The target is the transcriptional regulator MraZ from Nitrospirota.

Target sequence: MFIGRYVHTIDSKGRVSIPVKFREILVERYEEKLILTSDFDQCLVAYPTEEWRLIEEKTKGLPMMQPEVKDFMRFFYSRAVECVLDKQGRILIPPSLREYAGLNKEIVLIGMYNKVEVWDNKKWIDREAKIPQKLGKISETLSNLGL

Starting minibinder sequence: SEKIRKALLKLLKEIIKESKNEDEKKAASVTEAILLGDNAKVSDYVFDYLKILDVLSKSKDPKERALAKIFKAVFRAFLNQ

Co-folded model of the target and the binder:
């Protein structure tokens, strides 16, 4: 299971090391390869091959002639890239996906159980700056319920 | 457009609360998530959402077909942001 968050550096060619803990899971449960594409939060999402097959099954039977389906296919599938880990445990993120997610030098890889999210570190920090406000509201709600 | 967004949110809340059609309720819930910026929920349900939109767009009920058009327009605008 992919858990935790890891700050890594992407090099000028677009290579990034996969966290050792995530690579161990790929070796034990999957293959040393990831399918990488865009996600709605201006970040990237990476699926192991077996998890990607489940995603493909979900898209079977979608009405491919419908404009909203075509737009989704261009967003999600047309950007998808198979990224094989090299001997050093790195993947190459292509320029189009780096541009979409705004990846520059520092990135964060976030375990999401059956997938990994890849964020620009600045964007992630900005998103996290809003989490304390949400936790405060959750804490108030729990207090109001006597918890 | 903010007036339109607020009007849509109000309509979606009514559908989620009152509709007897589970497909309508689910599609309205995801459309609401788009408008509220809950992108994690959209990611979780996008495939089911697209299937439901197709079902609603082919419904014999003209109200369901009209809702499908609204939901599709919201989704397409979301993808093009």
């Amino acid at each position: 299971m992919f858990i935790g968050r890891y700050v890594h550096t992407i090099d000028s060619k677009g290579r990034v090391s996969i966290p050792v803990k995530f690579r161990e899971i790929l070796v034990e449960r999957y293959e040393e390869k990831l399918i990488l594409t865009s996600d709605f939060d201006q970040c990237l999402v990476a699926y192991p091959t077996e998890e990607w097959r489940l995603i493909e099954e979900k898209t079977k039977g979608l009405p491919m002639m419908q404009p909203e389906v075509k737009d989704f296919m261009r967003f999600f599938y047309s950007r998808a890239v198979e990224c094989v880990l090299d001997k050093q445990g790195r993947i190459l993120i292509p320029p189009s996906l780096r541009e979409y997610a705004g990846l520059n030098k520092e990135i964060v890889l976030i375990g999401m159980y059956n997938k990994v999210e890849v964020w620009d570190n600045k964007k992630w920090i900005d998103r996290e700056a809003k989490i304390p406000q949400k936790l405060g509201k959750i804490s108030e709600t729990l207090s109001n319920l006597g918890l | 457009s903010e007036k339109i967004r607020k009007a849509l949110l109000k309509l979606l809340k009514e559908i989620i609360k009152e509709s007897k059609n589970e497909d309508e309720k689910k599609a309205a819930s995801v459309t609401e998530a788009i408008l509220l910026g809950d992108n994690a929920k959209v990611s979780d349900y996008v495939f089911d959402y697209l299937k439901i939109l197709d079902v609603l767009s082919k419904s014999k009920d003209p109200k369901e077909r009209a809702l499908a058009k609204i939901f599709k327009a919201v989704f397409r605008a979301f993808l093009n942001q």

Every structure and outcome described here is a prediction from a structural model, plausible but not verified by experiment.

Would you expect A77G, in the binder's fourth helix, to loosen its hold on the target?

Result: No, the predicted hold is about the same. Neither alanine nor glycine makes a steady contact with the target here, which may be why the methyl group is dispensable. The starting sequence remains the working design, on which each mutant is built until one improves on it.

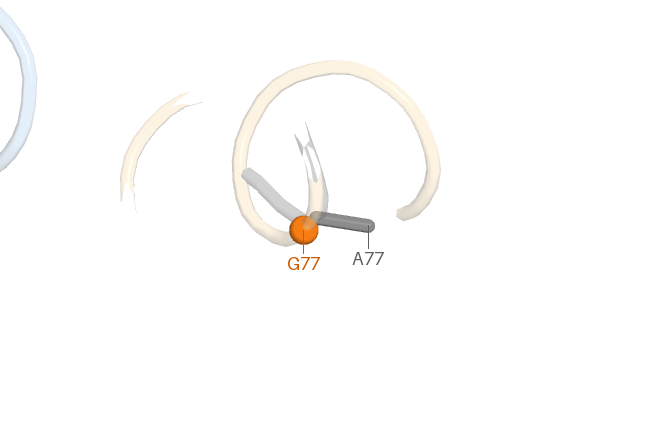
A77G has no target residue near enough to draw; in the close-ups, old side chains are gray, new ones orange and target residues blue. In every panel, a dashed line is a polar contact in that particular model; the description keeps to bonds found in a majority of the models.

What would you expect F47M in helix 3, with K72N, R76T and N80Y in helix 4, to do to the strength of binding, if anything?

Result: They are predicted to weaken it greatly. In the working design, binder Phe47 nestles among the target's Ile55, Lys58, Thr59, Phe72 and Phe76. Binder Lys72 and Arg76 form salt bridges with target Glu68 and Asp71, respectively, while binder Asn80 only grazes that aspartate. The mutant cannot be placed reliably on the target. Losing a ring and two positive charges could explain this, but no single change can be blamed.

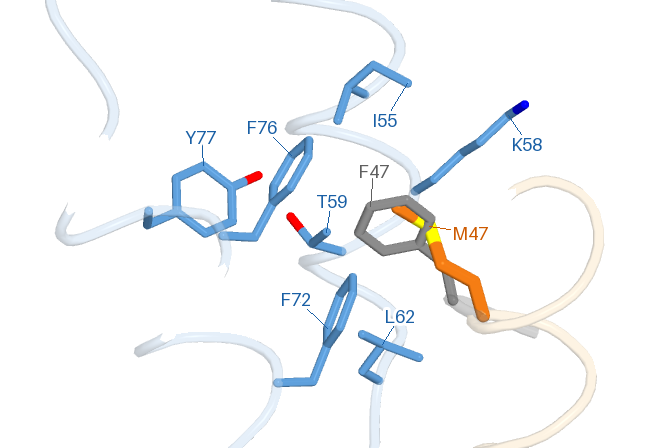
F47M is shown with target Ile55, Lys58, Thr59, Phe72 and Phe76.

Does F75K, in helix 4, cost us anything in binding?

Result: Yes, the predicted loss is large. Binder Phe75 lies against the target's Glu68 and Phe72, and with lysine there, no dependable bound arrangement emerges. A positive charge might seem a good partner for the glutamate, but the position appears to need a nonpolar surface to cover the neighboring target ring.

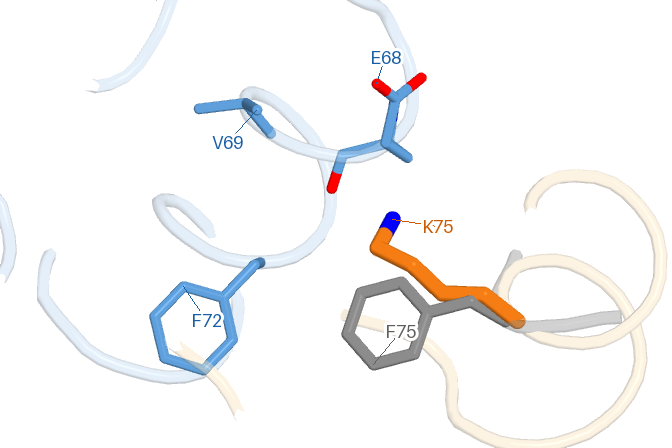
F75K is overlaid on the earlier pose, beside target Glu68, Val69 and Phe72.

Is binding lost with N39R and V42A in helix 3, plus R76N and L79I in helix 4?

Result: Yes, predicted binding declines steeply. Before the changes, binder Asn39, Val42 and Leu79 all touch target Phe40. Binder Asn39 also hydrogen bonds to target Asp41, and binder Arg76 pairs with target Asp71. The mutant's placement is too uncertain to read, but it plausibly suffers from thinner packing around that ring and the missing charge.

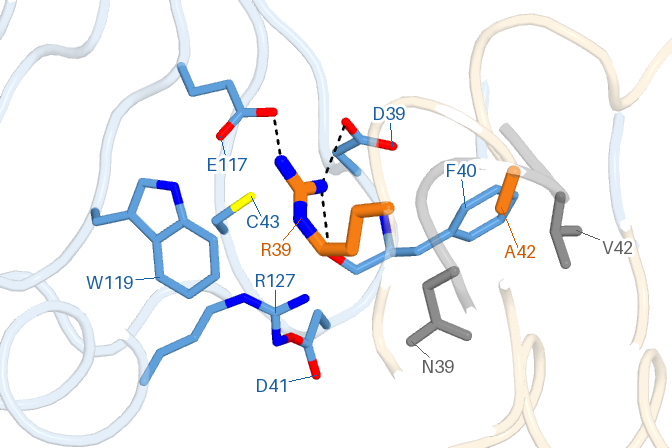
N39R and V42A are shown with target Asp39, Phe40, Asp41 and Arg127.

Would you expect F47A in helix 3, with R76T, F78K and L79M in helix 4, to loosen the binder's hold?

Result: Yes, the modelled hold loosens greatly, and no convincing complex forms. Alanine removes the ring that binder Phe47 sets against target Ile55 and Phe72, and threonine cannot replace the salt bridge to target Asp71. Binder Phe78 and Leu79, both neighbors of target Phe40, become a charged residue and a more flexible one. Any of these changes could contribute.

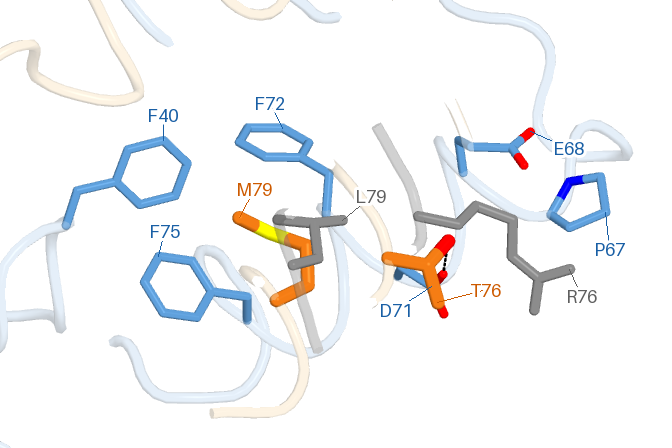
L79M and R76T are shown with target Phe40, Glu68, Asp71, Phe72 and Phe75.

What, if anything, would you expect K72R, in helix 4, to do to binding?

Result: It is predicted to weaken it. Binder Lys72 both forms a salt bridge with target Glu68 and hydrogen bonds to target Gln66. Arginine keeps the bridge but loses the hydrogen bond, and the binder shifts. Charge alone seems insufficient: lysine's compact tip may fit between these partners better than arginine's broad, flat one.

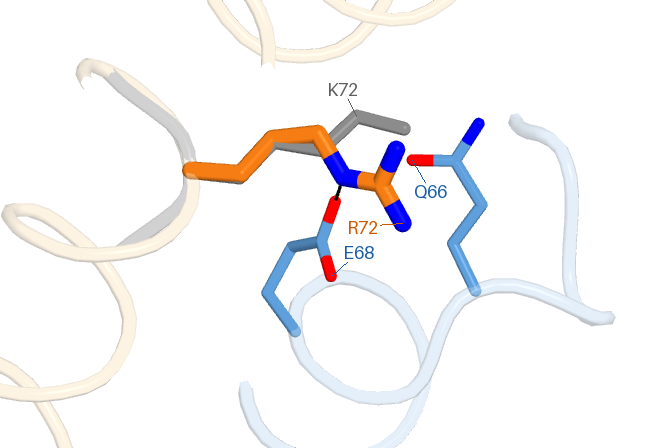
K72R is shown with target Gln66 and Glu68, the old binder overlaid on the new pose.

Does D54S, in helix 3, cost us any binding?

Result: No, it gains binding in the prediction, and D54S enters the working design. Both aspartate and serine rest against target Pro63, so the contacts alone do not explain the gain. One possibility is that a small, neutral side chain is easier to accommodate than a carboxylate beside proline's nonpolar ring.

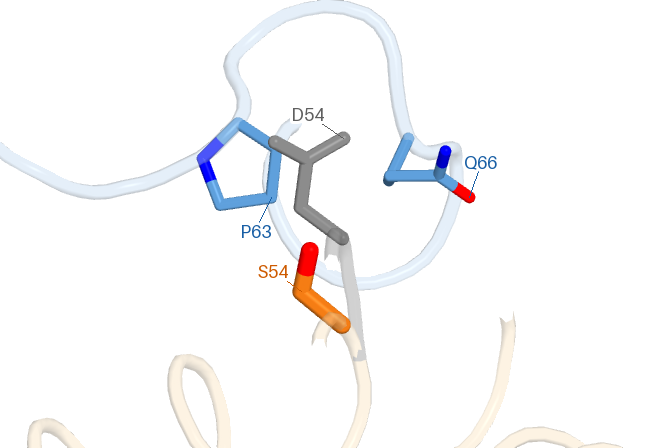
D54S is shown with target Pro63 and Gln66.

Is binding lost with S54E, at the same position?

Result: Yes, predicted binding declines, so serine stays. Glutamate still touches target Pro63, but the binder moves, and a new hydrogen bond from binder Lys51 to the backbone of target Lys58 does not rescue it. Both acidic residues fare worse than serine, suggesting that negative charge, extra bulk or both are unwelcome here.

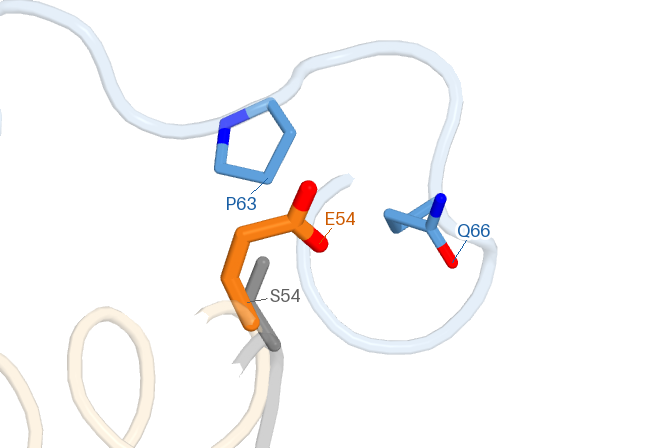
S54E is shown with target Pro63 and Gln66.

Would you expect L50D, in helix 3, to loosen the hold on the target?

Result: Yes, it is predicted to loosen it severely. Binder Leu50 sits against the target's Leu62 and Phe72, whereas the aspartate mutant finds no well-defined position. Burying a carboxylate in this oily patch would strip away its water without supplying a partner for the charge, a likely source of the penalty.

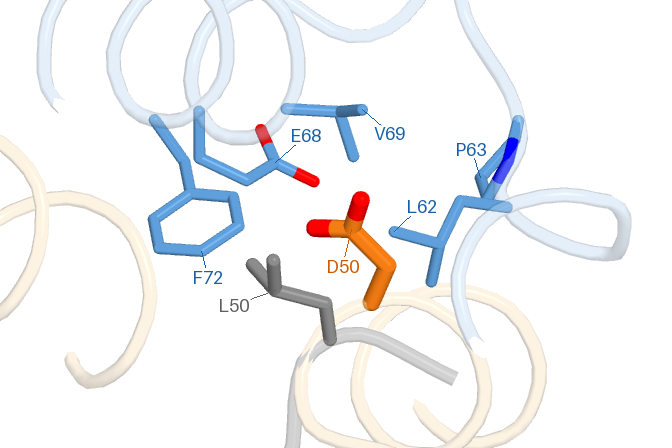
L50D is overlaid on the earlier pose, near target Leu62, Glu68, Val69 and Phe72.

What would you expect the charge reversal E32K, in helix 2, to do to the strength of binding?

Result: Probably nothing, as the prediction hardly moves. Neither side chain has a lasting contact with the target. Elsewhere, binder Phe47 picks up a contact with target Leu62 without evident benefit, and the working design keeps Glu32.

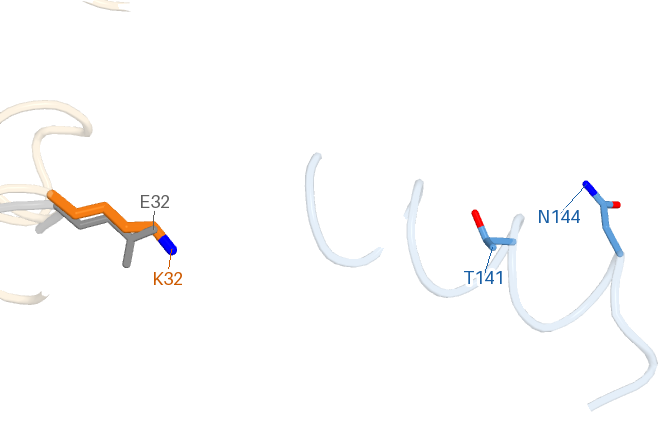
E32K is shown with target Thr141 and Asn144.

Does L50P, in helix 3, cost us anything?

Result: Yes, a great deal of predicted binding is lost, and the binder's placement becomes unreliable. Proline lacks leucine's reach toward target Leu62 and Phe72, and it cannot donate the backbone hydrogen bond a helix needs. Taken with L50D, this suggests that the position wants a nonpolar residue that also suits a helix.

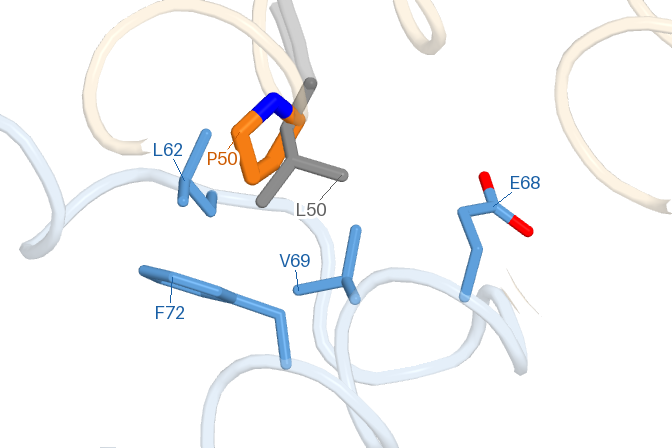
L50P is shown with target Leu62, Glu68, Val69 and Phe72.

Is binding lost with K6E and I16V in helix 1, S43K in helix 3 and R76K in helix 4?

Result: Yes, computed binding falls sharply. The helix 1 positions do not engage the target before or after. Binder Ser43 hydrogen bonds to target Asp39, and lysine replaces that bond with salt bridges to target Asp39, Asp41 and Glu117. However, binder Lys76 only brushes target Asp71, giving up arginine's salt bridge there and its contacts with target Pro67 and Glu68. The binder also shifts, and its Leu79 leaves target Phe72. New salt bridges evidently do not guarantee a better design, though the individual effects cannot be separated.

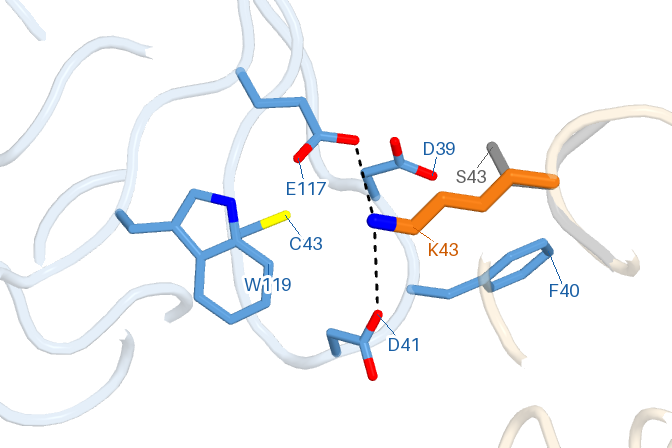
S43K is shown with target Asp39, Phe40, Asp41 and Glu117, the old binder overlaid on the new pose.

Would you expect K51E, in helix 3, to loosen this binder's hold?

Result: Yes, the predicted hold loosens. Binder Lys51 leans on target Leu62, presumably through its long hydrocarbon stem, while glutamate scarcely reaches it. The binder moves, and its Phe47 loses contact with target Lys58. The shorter, acidic side chain may offer too little nonpolar surface.

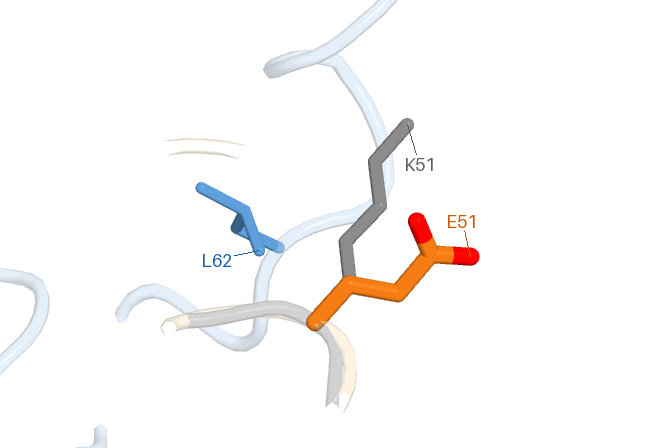
K51E is shown with target Leu62, the old binder overlaid on the new pose.

What would you expect F47L and K51L in helix 3, with F78Y and L79V in helix 4, to do to binding?

Result: They are predicted to strengthen it, and all four join D54S in the working design. Binder Leu47 keeps the target's Lys58 and Phe72 as neighbors but gives up Ile55, Thr59 and Phe76. Binder Leu51 touches target Gly61 as well as Leu62, and binder Tyr78 keeps a ring against target Phe40. Binder Val79 retains the target's Phe40, Asp71 and Phe75 but no longer reaches Phe72.

The binder also settles differently: its Asp48 gains a salt bridge with target Lys58, and its Phe75 meets target Phe40 as its Ser43 leaves that ring. Smaller nonpolar side chains may permit a better overall fit, but the credit belongs to the four changes as a group.

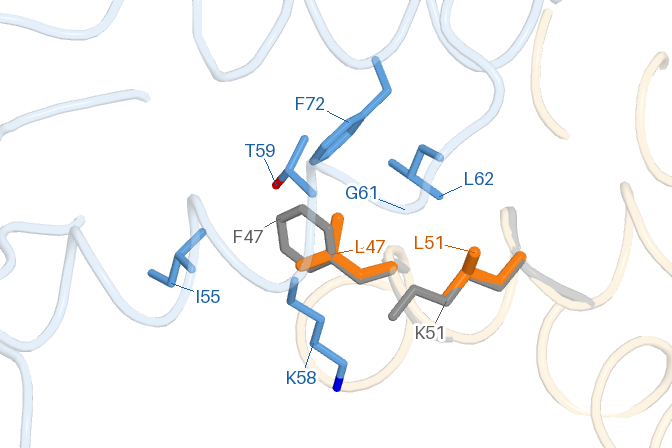
F47L and K51L are shown with target Lys58, Gly61, Leu62 and Phe72, the old binder overlaid on the new pose.

Do E2T in helix 1, G37Y in a loop, D48Y in helix 3 and V74I in helix 4 cost us any binding?

Result: Yes, the predicted cost is heavy, and no trustworthy complex emerges. Of the original residues, only binder Asp48 steadily engages the target, through a salt bridge to its Lys58 that tyrosine cannot make. Replacing a loop glycine could also strain the binder's fold, so the bridge may not be the whole explanation.

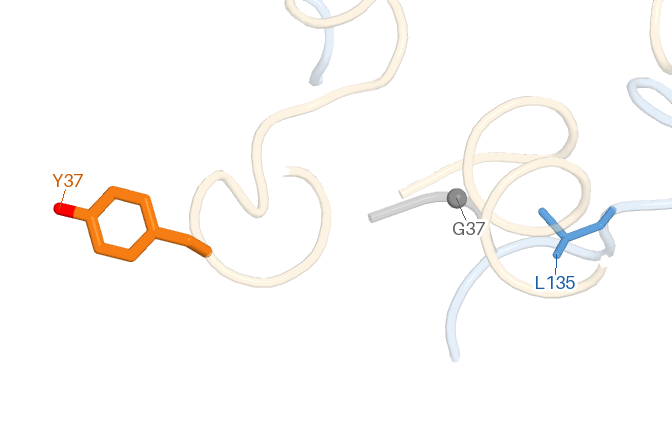
G37Y is overlaid on the earlier pose, near target Leu135.

Is binding lost with D23N, in helix 2?

Result: No, predicted binding is essentially preserved. Both aspartate and asparagine lie away from the target, so removing the charge appears to matter little. The change is not carried forward.

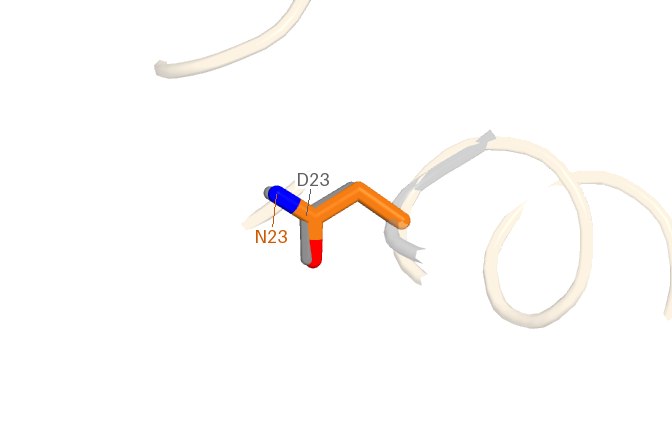
D23N is shown with no target residue close enough to draw.

Would you expect K13S, in helix 1, to loosen the hold?

Result: No, the modelled hold is practically unchanged. Neither residue is part of the interface. A hydrogen bond appears elsewhere, between binder Asn39 and the backbone of target Phe40, but brings no clear advantage, and the working design keeps Lys13.

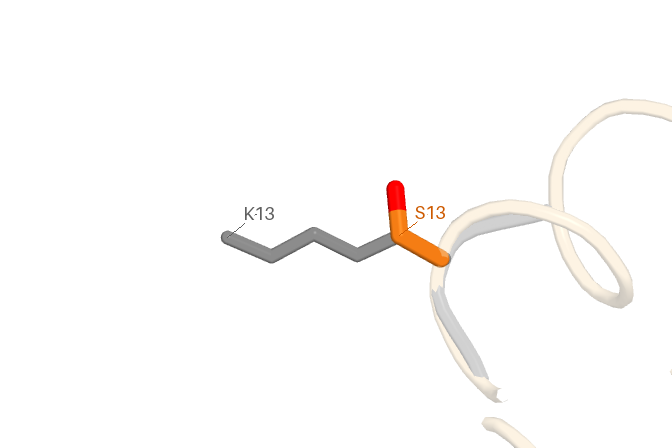
K13S is shown with the old binder overlaid on the new pose and no target residue in range.

What would you expect from S1P at the binder's amino terminus, N39T and L47F in helix 3, and A77L in helix 4?

Result: Binding is predicted to be much weaker. The restored binder Phe47 adds the target's Ile55, Thr59 and Leu62 to leucine's contacts. Binder Pro1 forms a backbone hydrogen bond with target Ser139, and binder Leu77 and Leu50 reach target Thr141 and Val69, respectively. Binder Thr39 stays beside target Asp41 and bonds to target Arg127, but drops asparagine's contact with target Phe40. The salt bridge from binder Asp48 to target Lys58 also disappears. Those losses may matter, yet with so much gained, the contacts do not readily explain so large a decline.

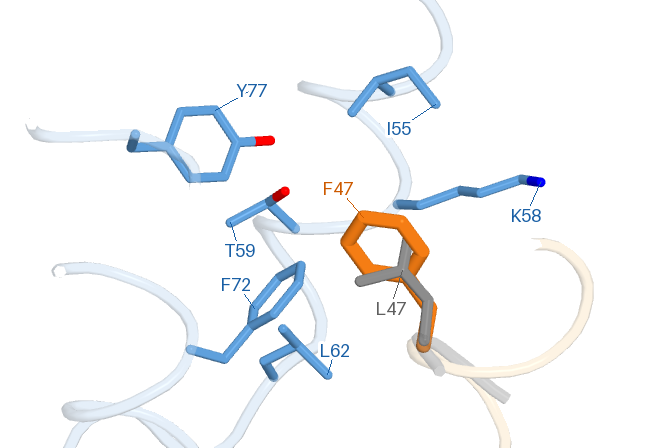
L47F is shown with target Ile55, Lys58, Thr59, Leu62 and Phe72.

Do R5Q, L36E, L51I and K72A, in helices 1 through 4 respectively, cost us anything in binding?

Result: Yes, predicted binding is reduced. Binder positions 5 and 36 have no steady target partner in either form. Binder Ile51 keeps target Leu62 but loses Gly61. Binder Ala72 still touches target Glu68, without lysine's salt bridge or its hydrogen bond to target Gln66. Binder Ser57 now bonds to that glutamine and binder Leu47 reaches target Thr59, while binder Asp48 loses its bridge to target Lys58. The lost polar contacts are a plausible cause, consistent with K72R, though this mutant does not isolate them.

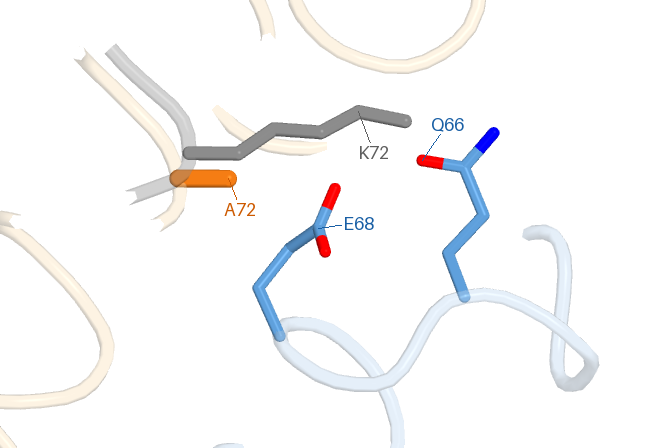
K72A is shown with target Gln66 and Glu68.

The best design overall carries F47L, K51L, D54S, F78Y and L79V. Its interface is modelled with confidence, and it is predicted to bind far better than the starting design.

Final sequence: SEKIRKALLKLLKEIIKESKNEDEKKAASVTEAILLGDNAKVSDYVLDYLLILSVLSKSKDPKERALAKIFKAVFRAYVNQ

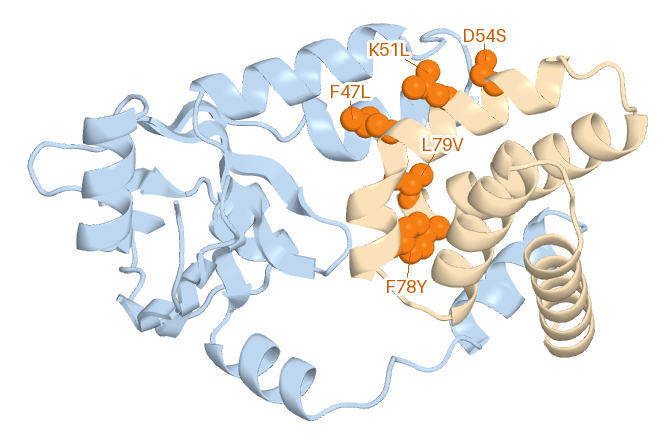
The final complex shows the target in pale blue and the binder in pale orange, with side chains that differ from the start as orange spheres.

What, then, does this target want from a binder? The predictions favor a largely nonpolar face on helices 3 and 4. Binder Val42, Val46, Phe75, Tyr78 and Val79 gather around target Phe40. Binder Val46, Leu47, Leu50 and Phe75 cover target Phe72, and binder Leu50 and Leu51 meet target Leu62. Single changes make the strongest case for substantial hydrophobic side chains at binder positions 50 and 75, whereas the residues at 47, 51, 78 and 79 are supported only as a set.

Around that face, the predictions favor well-matched polar partners. Binder Lys72 engages target Gln66 and Glu68, binder Arg76 and Asn80 engage target Asp71, and binder Asp48 pairs with target Lys58. Binder Asn39 and Ser43 meet the target's stretch from Asp39 to Asp41, and a small, neutral residue at binder position 54 suits target Pro63.

In the binder, the predictions argue against aspartate or proline at 50, lysine at 75, glutamate at 51, either acid at 54 and arginine at 72. Every mutant that replaces binder Arg76 also fares much worse, though always alongside other changes. Single changes away from the interface make little predicted difference, and simply adding contacts is no assurance of a better design.